# Mutations in a nanobody directed at very-short-patch-repair endonuclease

The nanobody covers a largely helical surface of very-short-patch-repair endonuclease, together with a connecting loop and part of a neighboring strand. This surface mixes hydrophobic side chains with polar and acidic ones.

Target sequence: MLSKKLIYQMRSELLSHITDAEIATGNNCARLGYKVIYQQPITTGRKLYFADIYLPDIKTIVECDGGYHFTAKQRRKDGNRSAGIWRLGYHVVRLSNHDARDINKVKAKIDMILRKARGRR

Starting nanobody: QVQLQESGGGLVQPGGSLRLSCTASESLLNALRTGWYRQISGKERELVARIYRVGGSTDYSDSVKGRFTITRDNTKNTVYLQMNSLKRGDTAVYYCNALSLEGNLLVKIWGQGTQVTVSS

Folding the sequences together gives this model.
Amino acid sequence: MLSKKLIYQMRSELLSHITDAEIATGNNCARLGYKVIYQQPITTGRKLYFADIYLPDIKTIVECDGGYHFTAKQRRKDGNRSAGIWRLGYHVVRLSNHDARDINKVKAKIDMILRKARGRR
Amino acid sequence: QVQLQESGGGLVQPGGSLRLSCTASESLLNALRTGWYRQISGKERELVARIYRVGGSTDYSDSVKGRFTITRDNTKNTVYLQMNSLKRGDTAVYYCNALSLEGNLLVKIWGQGTQVTVSS
């Protein structure tokens, strides 16, 4: 297990490289009234994942398209990570960079995921 | 709120050099990153160079790589842009920018801008 100090250092580095799409998404989520946590550490089995944007009040991860050249390697692991994340009870919303800038589209995607989860009960 | 003030702009011949300074009214230690943007007349504002708080890594637009250098002096609350081998296409208003967390919102803070003119 990685130490809390090391996890915090890793989170701080990722946060300093936040993309314009992630800024837009996080600010739009905050304007919608959600508490926003950036680069939330999540352990899935033995692996550590940092979610771009986390909305704790609704246990929802919001991920943006795009990335730095380092993220190409992380994207290859997205399928396995998504399955582990869903098993832990997280909802996942994915947004394009374009949609991230439109608060109405952000709201619609979040509302749709929450409605779908409620319908499964 | 942090205020940013640019200085060091002016008129310079092609091939010349200028050093821009951006001084903050408060500590930049809380800014996630600081950078320089420019607005070429008739175009939208574009990224020139960026320095990140953690690790001090830097990014440059392709058009300035190898000619411009961004540095930071935290003791002076100042970020610098050294501009070498200037071209007529570098003529623009240059803006300093900082990204800061204000409450639960990420806020981009802009300076007033400083004119750089590259002309013979």
């Amino acid at each position: 297990m990685l130490s809390k100090k090391l996890i915090y250092q890793m989170r701080s580095e990722l946060l300093s490289h936040i993309t314009d799409a992630e800024i837009a998404t996080g600010n739009n989520c905050a304007r919608l009234g959600y508490k926003v946590i950036y680069q939330q550490p999540i352990t899935t089995g033995r692996k550590l994942y940092f979610a771009d944007i986390y909305l704790p009040d609704i246990k929802t991860i919001v991920e943006c398209d795009g990335g730095y050249h380092f993220t190409a390697k992380q994207r290859r692991k997205d399928g396995n990570r998504s399955a582990g994340i869903w098993r832990l009870g997280y909802h996942v919303v994915r947004l394009s960079n374009h949609d991230a800038r439109d608060i109405n589209k952000v709201k619609a995607k979040i509302d749709m995921i929450l409605r779908k989860a409620r319908g499964r009960r | 709120q942090v205020q940013l003030q640019e200085s060091g702009g002016g008129l310079v011949q092609p091939g010349g050099s200028l050093r821009l300074s951006c001084t903050a009214s408060e500590s930049l230690l809380n800014a996630l990153r600081t950078g320089w943007y420019r607005q070429i007349s008739g175009k939208e504002r574009e990224l020139v160079a960026r320095i990140y708080r953690v690790g001090g890594s830097t990014d440059y637009s392709d058009s300035v790589k190898g000619r411009f250098t961004i540095t930071r002096d935290n003791t002076k609350n100042t970020v610098y842009l050294q501009m070498n081998s200037l071209k007529r296409g570098d003529t623009a208003v240059y803006y300093c920018n900082a990204l800061s967390l204000e409450g639960n919102l990420l806020v981009k803070i802009w300076g007033q801008g400083t004119q750089v003119t590259v002309s013979s």

All structures and outcomes described here are predictions, with no measured affinities behind them. Numbering runs sequentially along each chain and follows no antibody scheme.

In the starting model, Leu32 of the binder's CDR1 lies against target Leu15, while binder Arg33 forms a hydrogen bond to the backbone of target Ile18 and a salt bridge with target Asp20. In CDR2, Tyr52 covers target Ser16 and His17, and Val54 covers target Ser12 and Glu13. CDR3 sets Leu99, Leu105 and Leu106 along the target's Ile23, Asn27 and Tyr38, and its Lys108 also pairs with target Asp20. Each mutant is made from and compared with the working design, the best sequence up to that point.

## p.Arg53Lys + p.Asn104Asp

Predicted affinity is essentially unchanged by p.Arg53Lys + p.Asn104Asp. Binder Arg53 has no persistent contact, and lysine keeps its charge while only grazing target Ser16. Binder Asn104 brushes target Asn27 and Ala30, and aspartate adds equally faint contacts with target Tyr34 and Tyr38. Both positions seem peripheral in this setting, and the starting nanobody remains the working design.

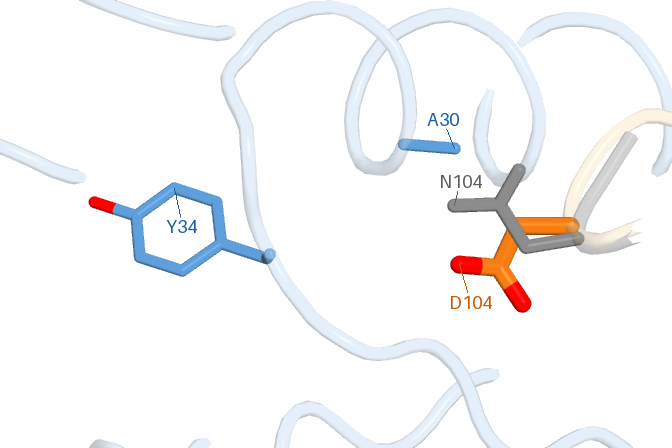
Binder p.Asn104Asp is shown near target Ala30 and Tyr34, with the old side chain in gray, the new one in orange and target residues in blue. Each close-up shows one of several predicted models, with close polar atoms joined by dashes; the text counts only contacts that most of the models share.

## p.Asp59Val + p.Leu105Asp

The mutant p.Asp59Val + p.Leu105Asp comes out far behind in the prediction. In the working design, Asp59 has no stable partner on the target, whereas Leu105 rests against target Asn27. The mutant cannot be placed reliably, so its contacts are unknown. One plausible cost is that aspartate at 105 replaces a nonpolar surface with a charge that is hard to strip of water.

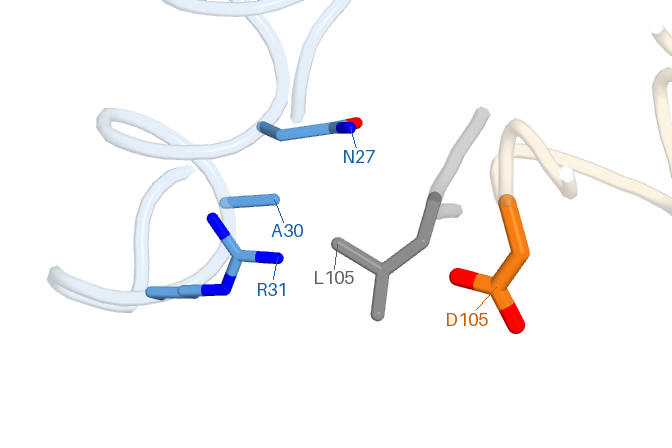
Binder p.Leu105Asp is overlaid on the earlier design's pose beside target Asn27, Ala30 and Arg31.

## p.Arg33Trp + p.Leu99Ile

The calculation strongly disfavors p.Arg33Trp + p.Leu99Ile and yields no dependable binding geometry. Tryptophan lacks the charge with which binder Arg33 engages target Asp20, and its rigid ring may not reach the target's Ile18 backbone in the same way. Isoleucine keeps binder position 99 hydrophobic but changes the shape offered to target Ile23. Either mutation could contribute.

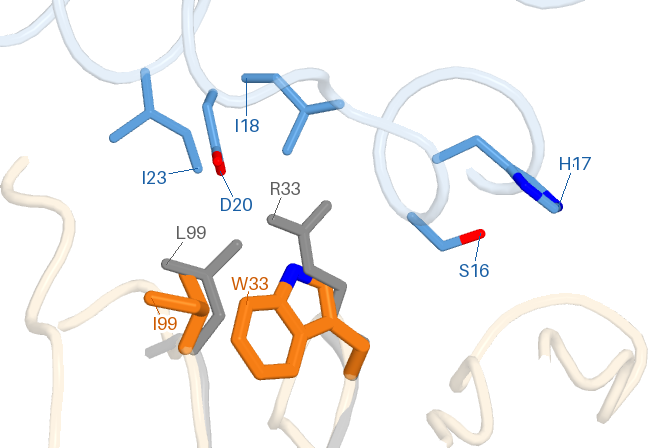
Binder p.Arg33Trp + p.Leu99Ile is superimposed on the earlier design's pose, with target Ser16, His17, Ile18, Asp20 and Ile23.

## p.Leu32Trp + p.Lys108Tyr

With p.Leu32Trp + p.Lys108Tyr, predicted affinity is lower. Binder Leu32 originally meets target Leu15, where a much larger ring may fit poorly. Neutral tyrosine also cannot reproduce the salt bridge from binder Lys108 to target Asp20. Both explanations rest on the old contacts, because the mutant's orientation is uncertain.

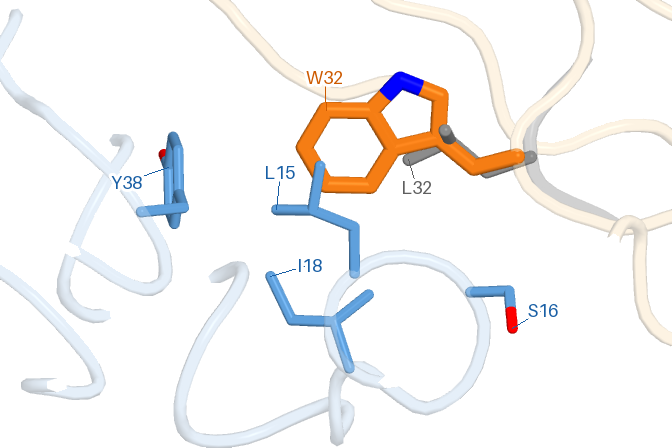
Binder p.Leu32Trp appears with target Leu15, Ser16, Ile18 and Tyr38.

## p.Arg33Gly + p.Leu106Val

The combination p.Arg33Gly + p.Leu106Val is expected to hurt considerably. Glycine removes the binder side chain that reaches target Ile18 and Asp20. Valine is shorter than binder Leu106 and may fail to span target Ile23 and Tyr38. No trustworthy complex emerges, but a loss of both polar and hydrophobic contacts would fit the result.

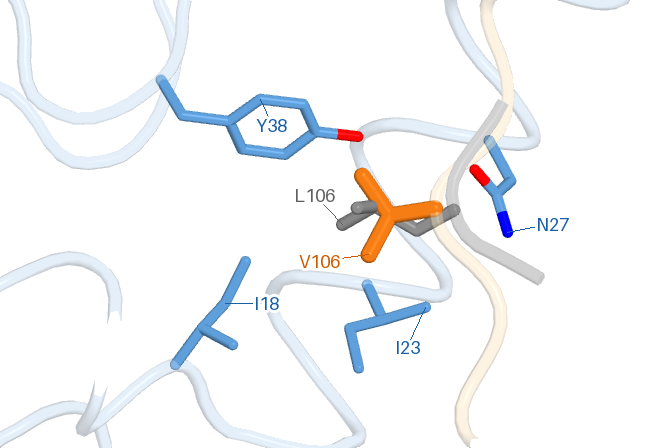
Binder p.Leu106Val is drawn among target Ile18, Ile23, Asn27 and Tyr38.

## p.Leu99Lys + p.Leu106Ile

The prediction puts p.Leu99Lys + p.Leu106Ile behind the working design. Both binder leucines originally lean on target Ile23. Lysine brings a charge to that nonpolar contact, and isoleucine branches close to the stretch of binder backbone that hydrogen-bonds to target Asn27. The new arrangement is unresolved, so neither effect can be confirmed.

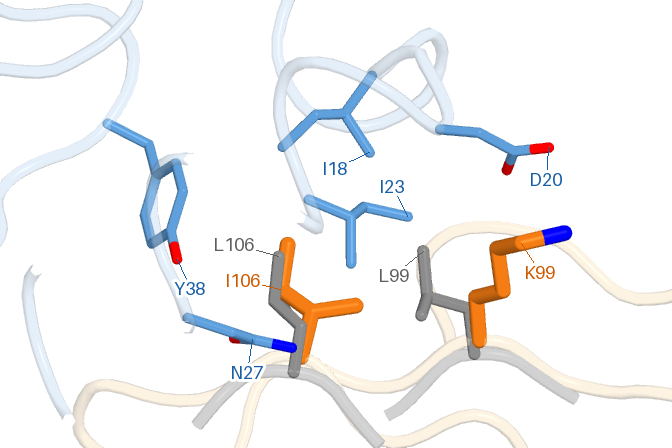
Target Ile18, Asp20, Ile23, Asn27 and Tyr38 are shown around binder p.Leu99Lys + p.Leu106Ile.

## p.Val54His + p.Lys108His

Predicted affinity is lower for p.Val54His + p.Lys108His. Where binder Val54 sits snugly against target Ser12 and Glu13, histidine only skims them. At binder position 108, the salt bridge gives way to glancing contacts with target Asp20 and Ile23. Histidine is shorter than lysine and mostly uncharged at neutral pH, which probably makes it a poorer partner for the carboxylate.

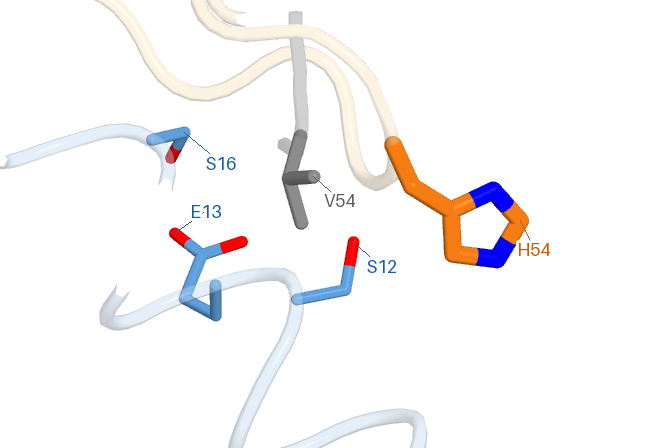
Binder p.Val54His is shown next to target Ser12, Glu13 and Ser16.

## p.Arg33Gln + p.Asp59Glu

The mutant p.Arg33Gln + p.Asp59Glu is disfavored by the calculation. Binder Gln33 hydrogen-bonds to the target backbone at Ser16 and Ile18 but loses arginine's salt bridge with target Asp20. Binder position 59 still has no lasting contact, and binder Asn104 settles against target Ala30. The result suggests that backbone hydrogen bonds alone do not replace arginine's charge and reach.

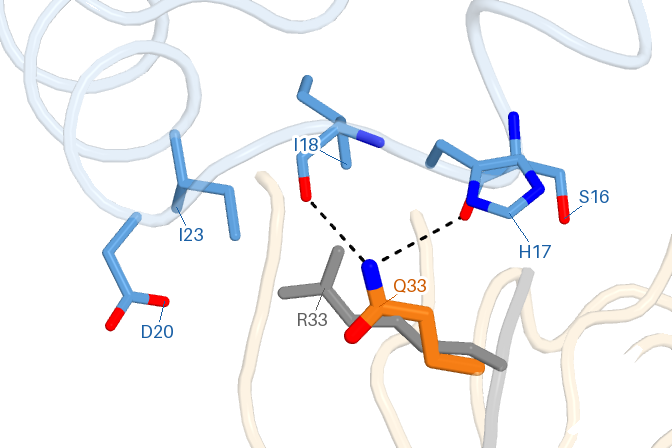
Binder p.Arg33Gln appears alongside target Ser16, His17, Ile18, Asp20 and Ile23.

## p.Arg33Leu + p.Lys108Asn

A much lower affinity is predicted for p.Arg33Leu + p.Lys108Asn. These mutations remove the binder's positive charges facing target Asp20, and the leucine side chain cannot donate a hydrogen bond to target Ile18. The model settles on no clear placement, consistent with the loss of a polar anchor.

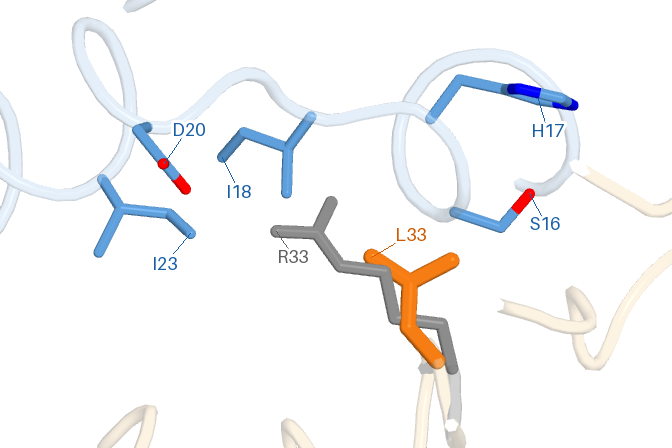
Binder p.Arg33Leu is laid over the earlier design's pose near target Ser16, His17, Ile18, Asp20 and Ile23.

## p.Val54Thr + p.Leu99Met

In the prediction, p.Val54Thr + p.Leu99Met falls far behind. Threonine resembles binder Val54 in shape but brings a hydroxyl to the contact with target Ser12 and Glu13. Methionine offers target Ile23 a more flexible chain than binder Leu99 does. The mutant has no reliable structure on the target, and the old contacts do not explain so large a loss from such mild changes.

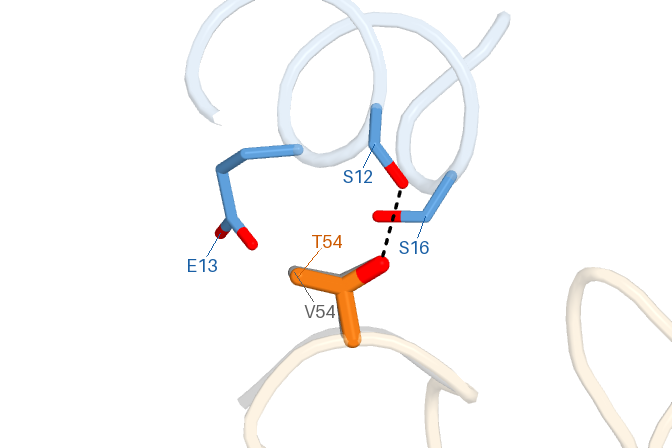
Target Ser12, Glu13 and Ser16 are drawn beside binder p.Val54Thr.

## p.Leu99Gln + p.Leu106Phe

Introducing p.Leu99Gln + p.Leu106Phe is expected to hurt badly. Glutamine puts a polar amide where binder Leu99 meets target Ile23. Phenylalanine may be too bulky for the space that binder Leu106 fills against target Ile23 and Tyr38. These remain inferences, since the calculation cannot position the mutant with confidence.

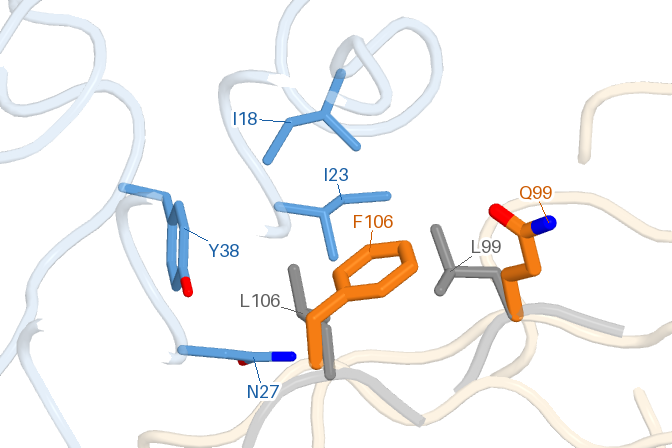
Binder p.Leu99Gln + p.Leu106Phe is shown with target Ile18, Ile23, Asn27 and Tyr38.

## p.Leu29Ser + p.Leu105Phe

With p.Leu29Ser + p.Leu105Phe, predicted affinity is much higher, and this mutant becomes the working design. Binder Leu105 lies only against target Asn27, whereas phenylalanine also covers target Ala30 and Arg31, on the next turn of the helix. The adjacent binder Asn104 now rests on target Ala30 and hydrogen-bonds to the target backbone at Tyr34 and Val36.

A broad ring suits the alanine methyl group and the aliphatic parts of its neighbors, making Phe105 the likelier source of the gain. Binder position 29 has no regular contact before or after, although an indirect effect of serine cannot be excluded.

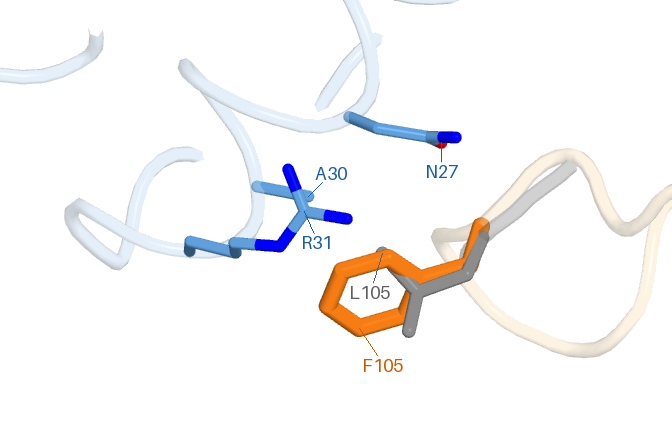
Binder p.Leu105Phe appears beside target Asn27, Ala30 and Arg31.

## p.Arg33Thr + p.Tyr52Gln

The pair p.Arg33Thr + p.Tyr52Gln is heavily disfavored by the calculation. In the current working design, Arg33 hydrogen-bonds to the target backbone at Ser16 and Ile18, and its earlier salt bridge is no longer seen. Threonine is probably too short to make those bonds, while glutamine removes the binder ring covering target Ser16 and His17. The mutant's own contacts cannot be assigned.

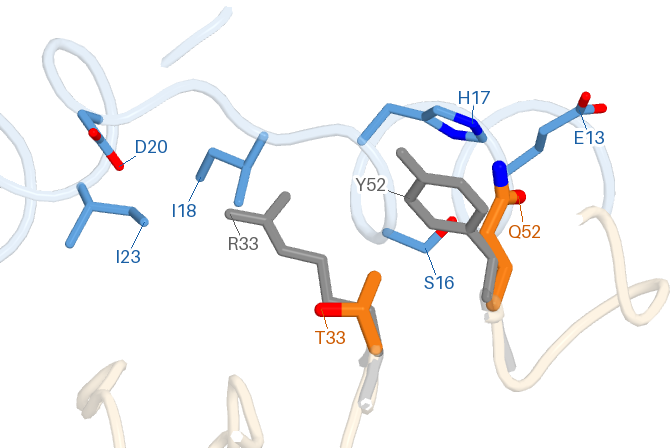
Binder p.Arg33Thr + p.Tyr52Gln is overlaid on the earlier design's pose with target Glu13, Ser16, His17, Ile18, Asp20 and Ile23.

## p.Ala31Leu + p.Asn104Asp

The mutant p.Ala31Leu + p.Asn104Asp comes out ahead in the prediction, and both mutations are carried forward. Like asparagine, binder Asp104 lies against target Val36 and hydrogen-bonds to its backbone. It gives up target Ala30 and Tyr34, but gains contact with target Lys35 and a hydrogen bond from its own backbone to target Tyr38. The nearby lysine may favor an acidic residue, although no salt bridge is modelled.

Binder position 31 makes no consistent contact as alanine or leucine, yet it could influence the shape of CDR1. Because p.Asn104Asp makes no net difference in its earlier pairing with p.Arg53Lys, any benefit may depend on context, such as the neighboring Phe105.

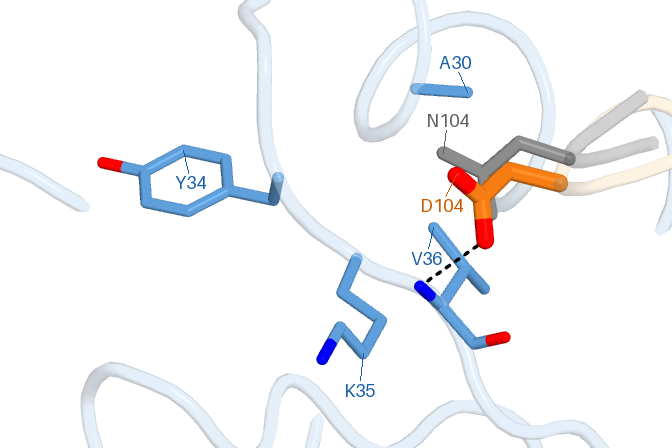
Binder p.Asn104Asp is drawn with target Ala30, Tyr34, Lys35 and Val36.

## p.Tyr52Gln + p.Asp104Tyr

The calculation disfavors p.Tyr52Gln + p.Asp104Tyr. Binder Gln52 leaves target Ser16 and His17 to contact and hydrogen-bond with target Ser12 and Glu13. Binder Tyr104 retains the contacts with target Lys35, Val36 and Tyr38, except for the hydrogen bond to the Val36 backbone.

Elsewhere, binder Arg33 comes to rest on target Ser16, binder Val54 exchanges target Glu13 for target Tyr8, and binder Leu32 loses target Leu15. This end of the interface appears to shift, and the new polar bonds seem not to repay the lost contacts.

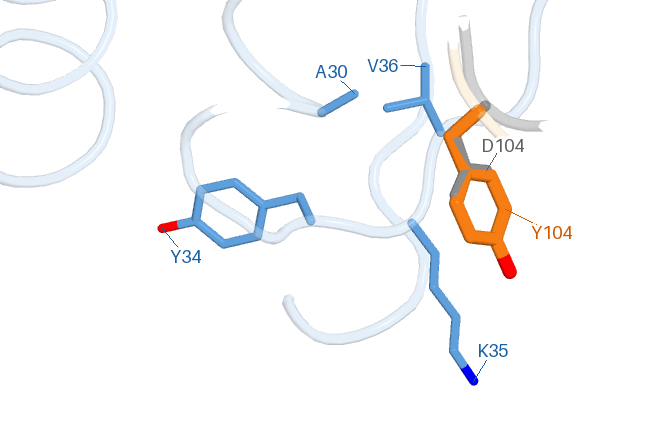
Target Ala30, Tyr34, Lys35 and Val36 are shown around binder p.Asp104Tyr.

## p.Leu99Tyr + p.Leu106Pro

Predicted affinity is far lower for p.Leu99Tyr + p.Leu106Pro, and no convincing complex is obtained. Proline offers less side chain to target Ile23 and Tyr38 than binder Leu106 does. It also constrains the loop and lacks an amide hydrogen, which may break the backbone hydrogen bond to target Asn27. Tyrosine at binder position 99 could additionally crowd target Ile23.

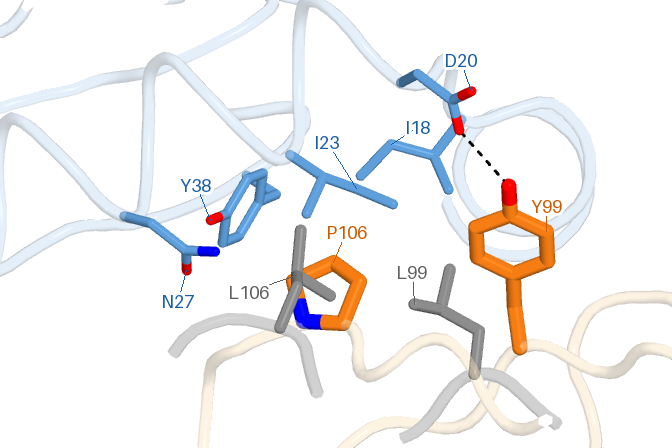
Binder p.Leu99Tyr + p.Leu106Pro appears among target Ile18, Asp20, Ile23, Asn27 and Tyr38.

## p.Leu99Met + p.Leu101Tyr

The combination p.Leu99Met + p.Leu101Tyr is expected to hurt greatly. In the working design, Leu99 meets target Ile23 and Leu101 lies against target Tyr38. A flexible methionine and a larger ring may disturb this hydrophobic cluster, though the mutant's placement is too uncertain to tell. Both mutants containing Met99 fare very poorly, which casts suspicion on it without isolating its effect.

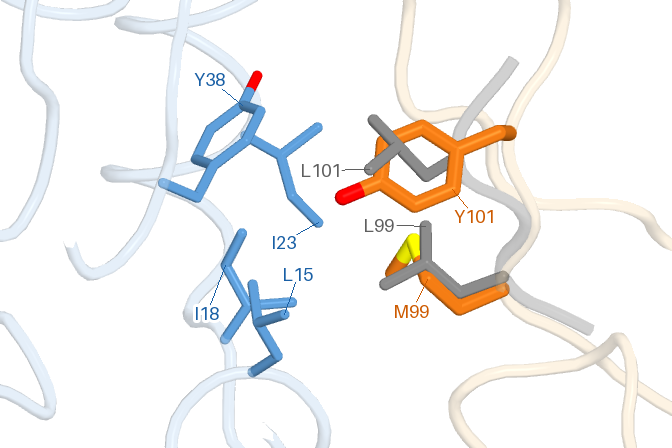
Binder p.Leu99Met + p.Leu101Tyr is shown near target Leu15, Ile18, Ile23 and Tyr38.

## The resulting design and the target's preferences

The best design overall carries p.Leu29Ser + p.Ala31Leu + p.Asn104Asp + p.Leu105Phe. Its predicted affinity is much higher than that of the starting nanobody, and its interface is modelled with confidence.

Final sequence: QVQLQESGGGLVQPGGSLRLSCTASESLSNLLRTGWYRQISGKERELVARIYRVGGSTDYSDSVKGRFTITRDNTKNTVYLQMNSLKRGDTAVYYCNALSLEGDFLVKIWGQGTQVTVSS

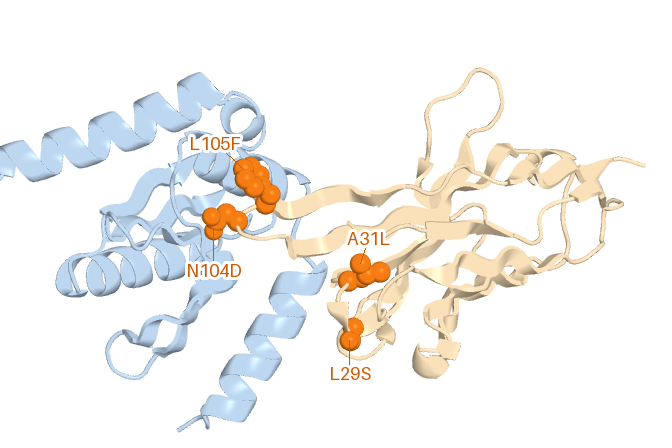
The whole final complex is shown with the target in pale blue, the binder in pale orange and the side chains that differ from the start as orange spheres.

Because every mutant carries two mutations, preferences at single positions are inferences. The predictions favor a hydrophobic center in which binder Leu99, Leu101 and Leu106 cover target Ile23 and Tyr38, with the Leu106 backbone bonded to target Asn27. Beside it, they favor an aromatic ring at binder position 105 across target Asn27, Ala30 and Arg31. A short polar residue at binder position 104, aspartate in the best design, suits the target loop at Lys35 and Val36.

Around target Asp20, the calculation prefers long, positively charged side chains: binder Lys108 for the salt bridge and binder Arg33 for the nearby target backbone at Ser16 and Ile18. Along the target helix from Ser12 to His17, it favors keeping the binder's aliphatic Leu32, aromatic Tyr52 and compact Val54.

The predictions argue against removing those positive charges, placing an acid at binder position 105, or exchanging Tyr52 for glutamine. They also discourage reshaping the binder's central leucines, since every mutant altered at 99 or 106 comes out behind, even when the replacement is another hydrophobic residue of similar size.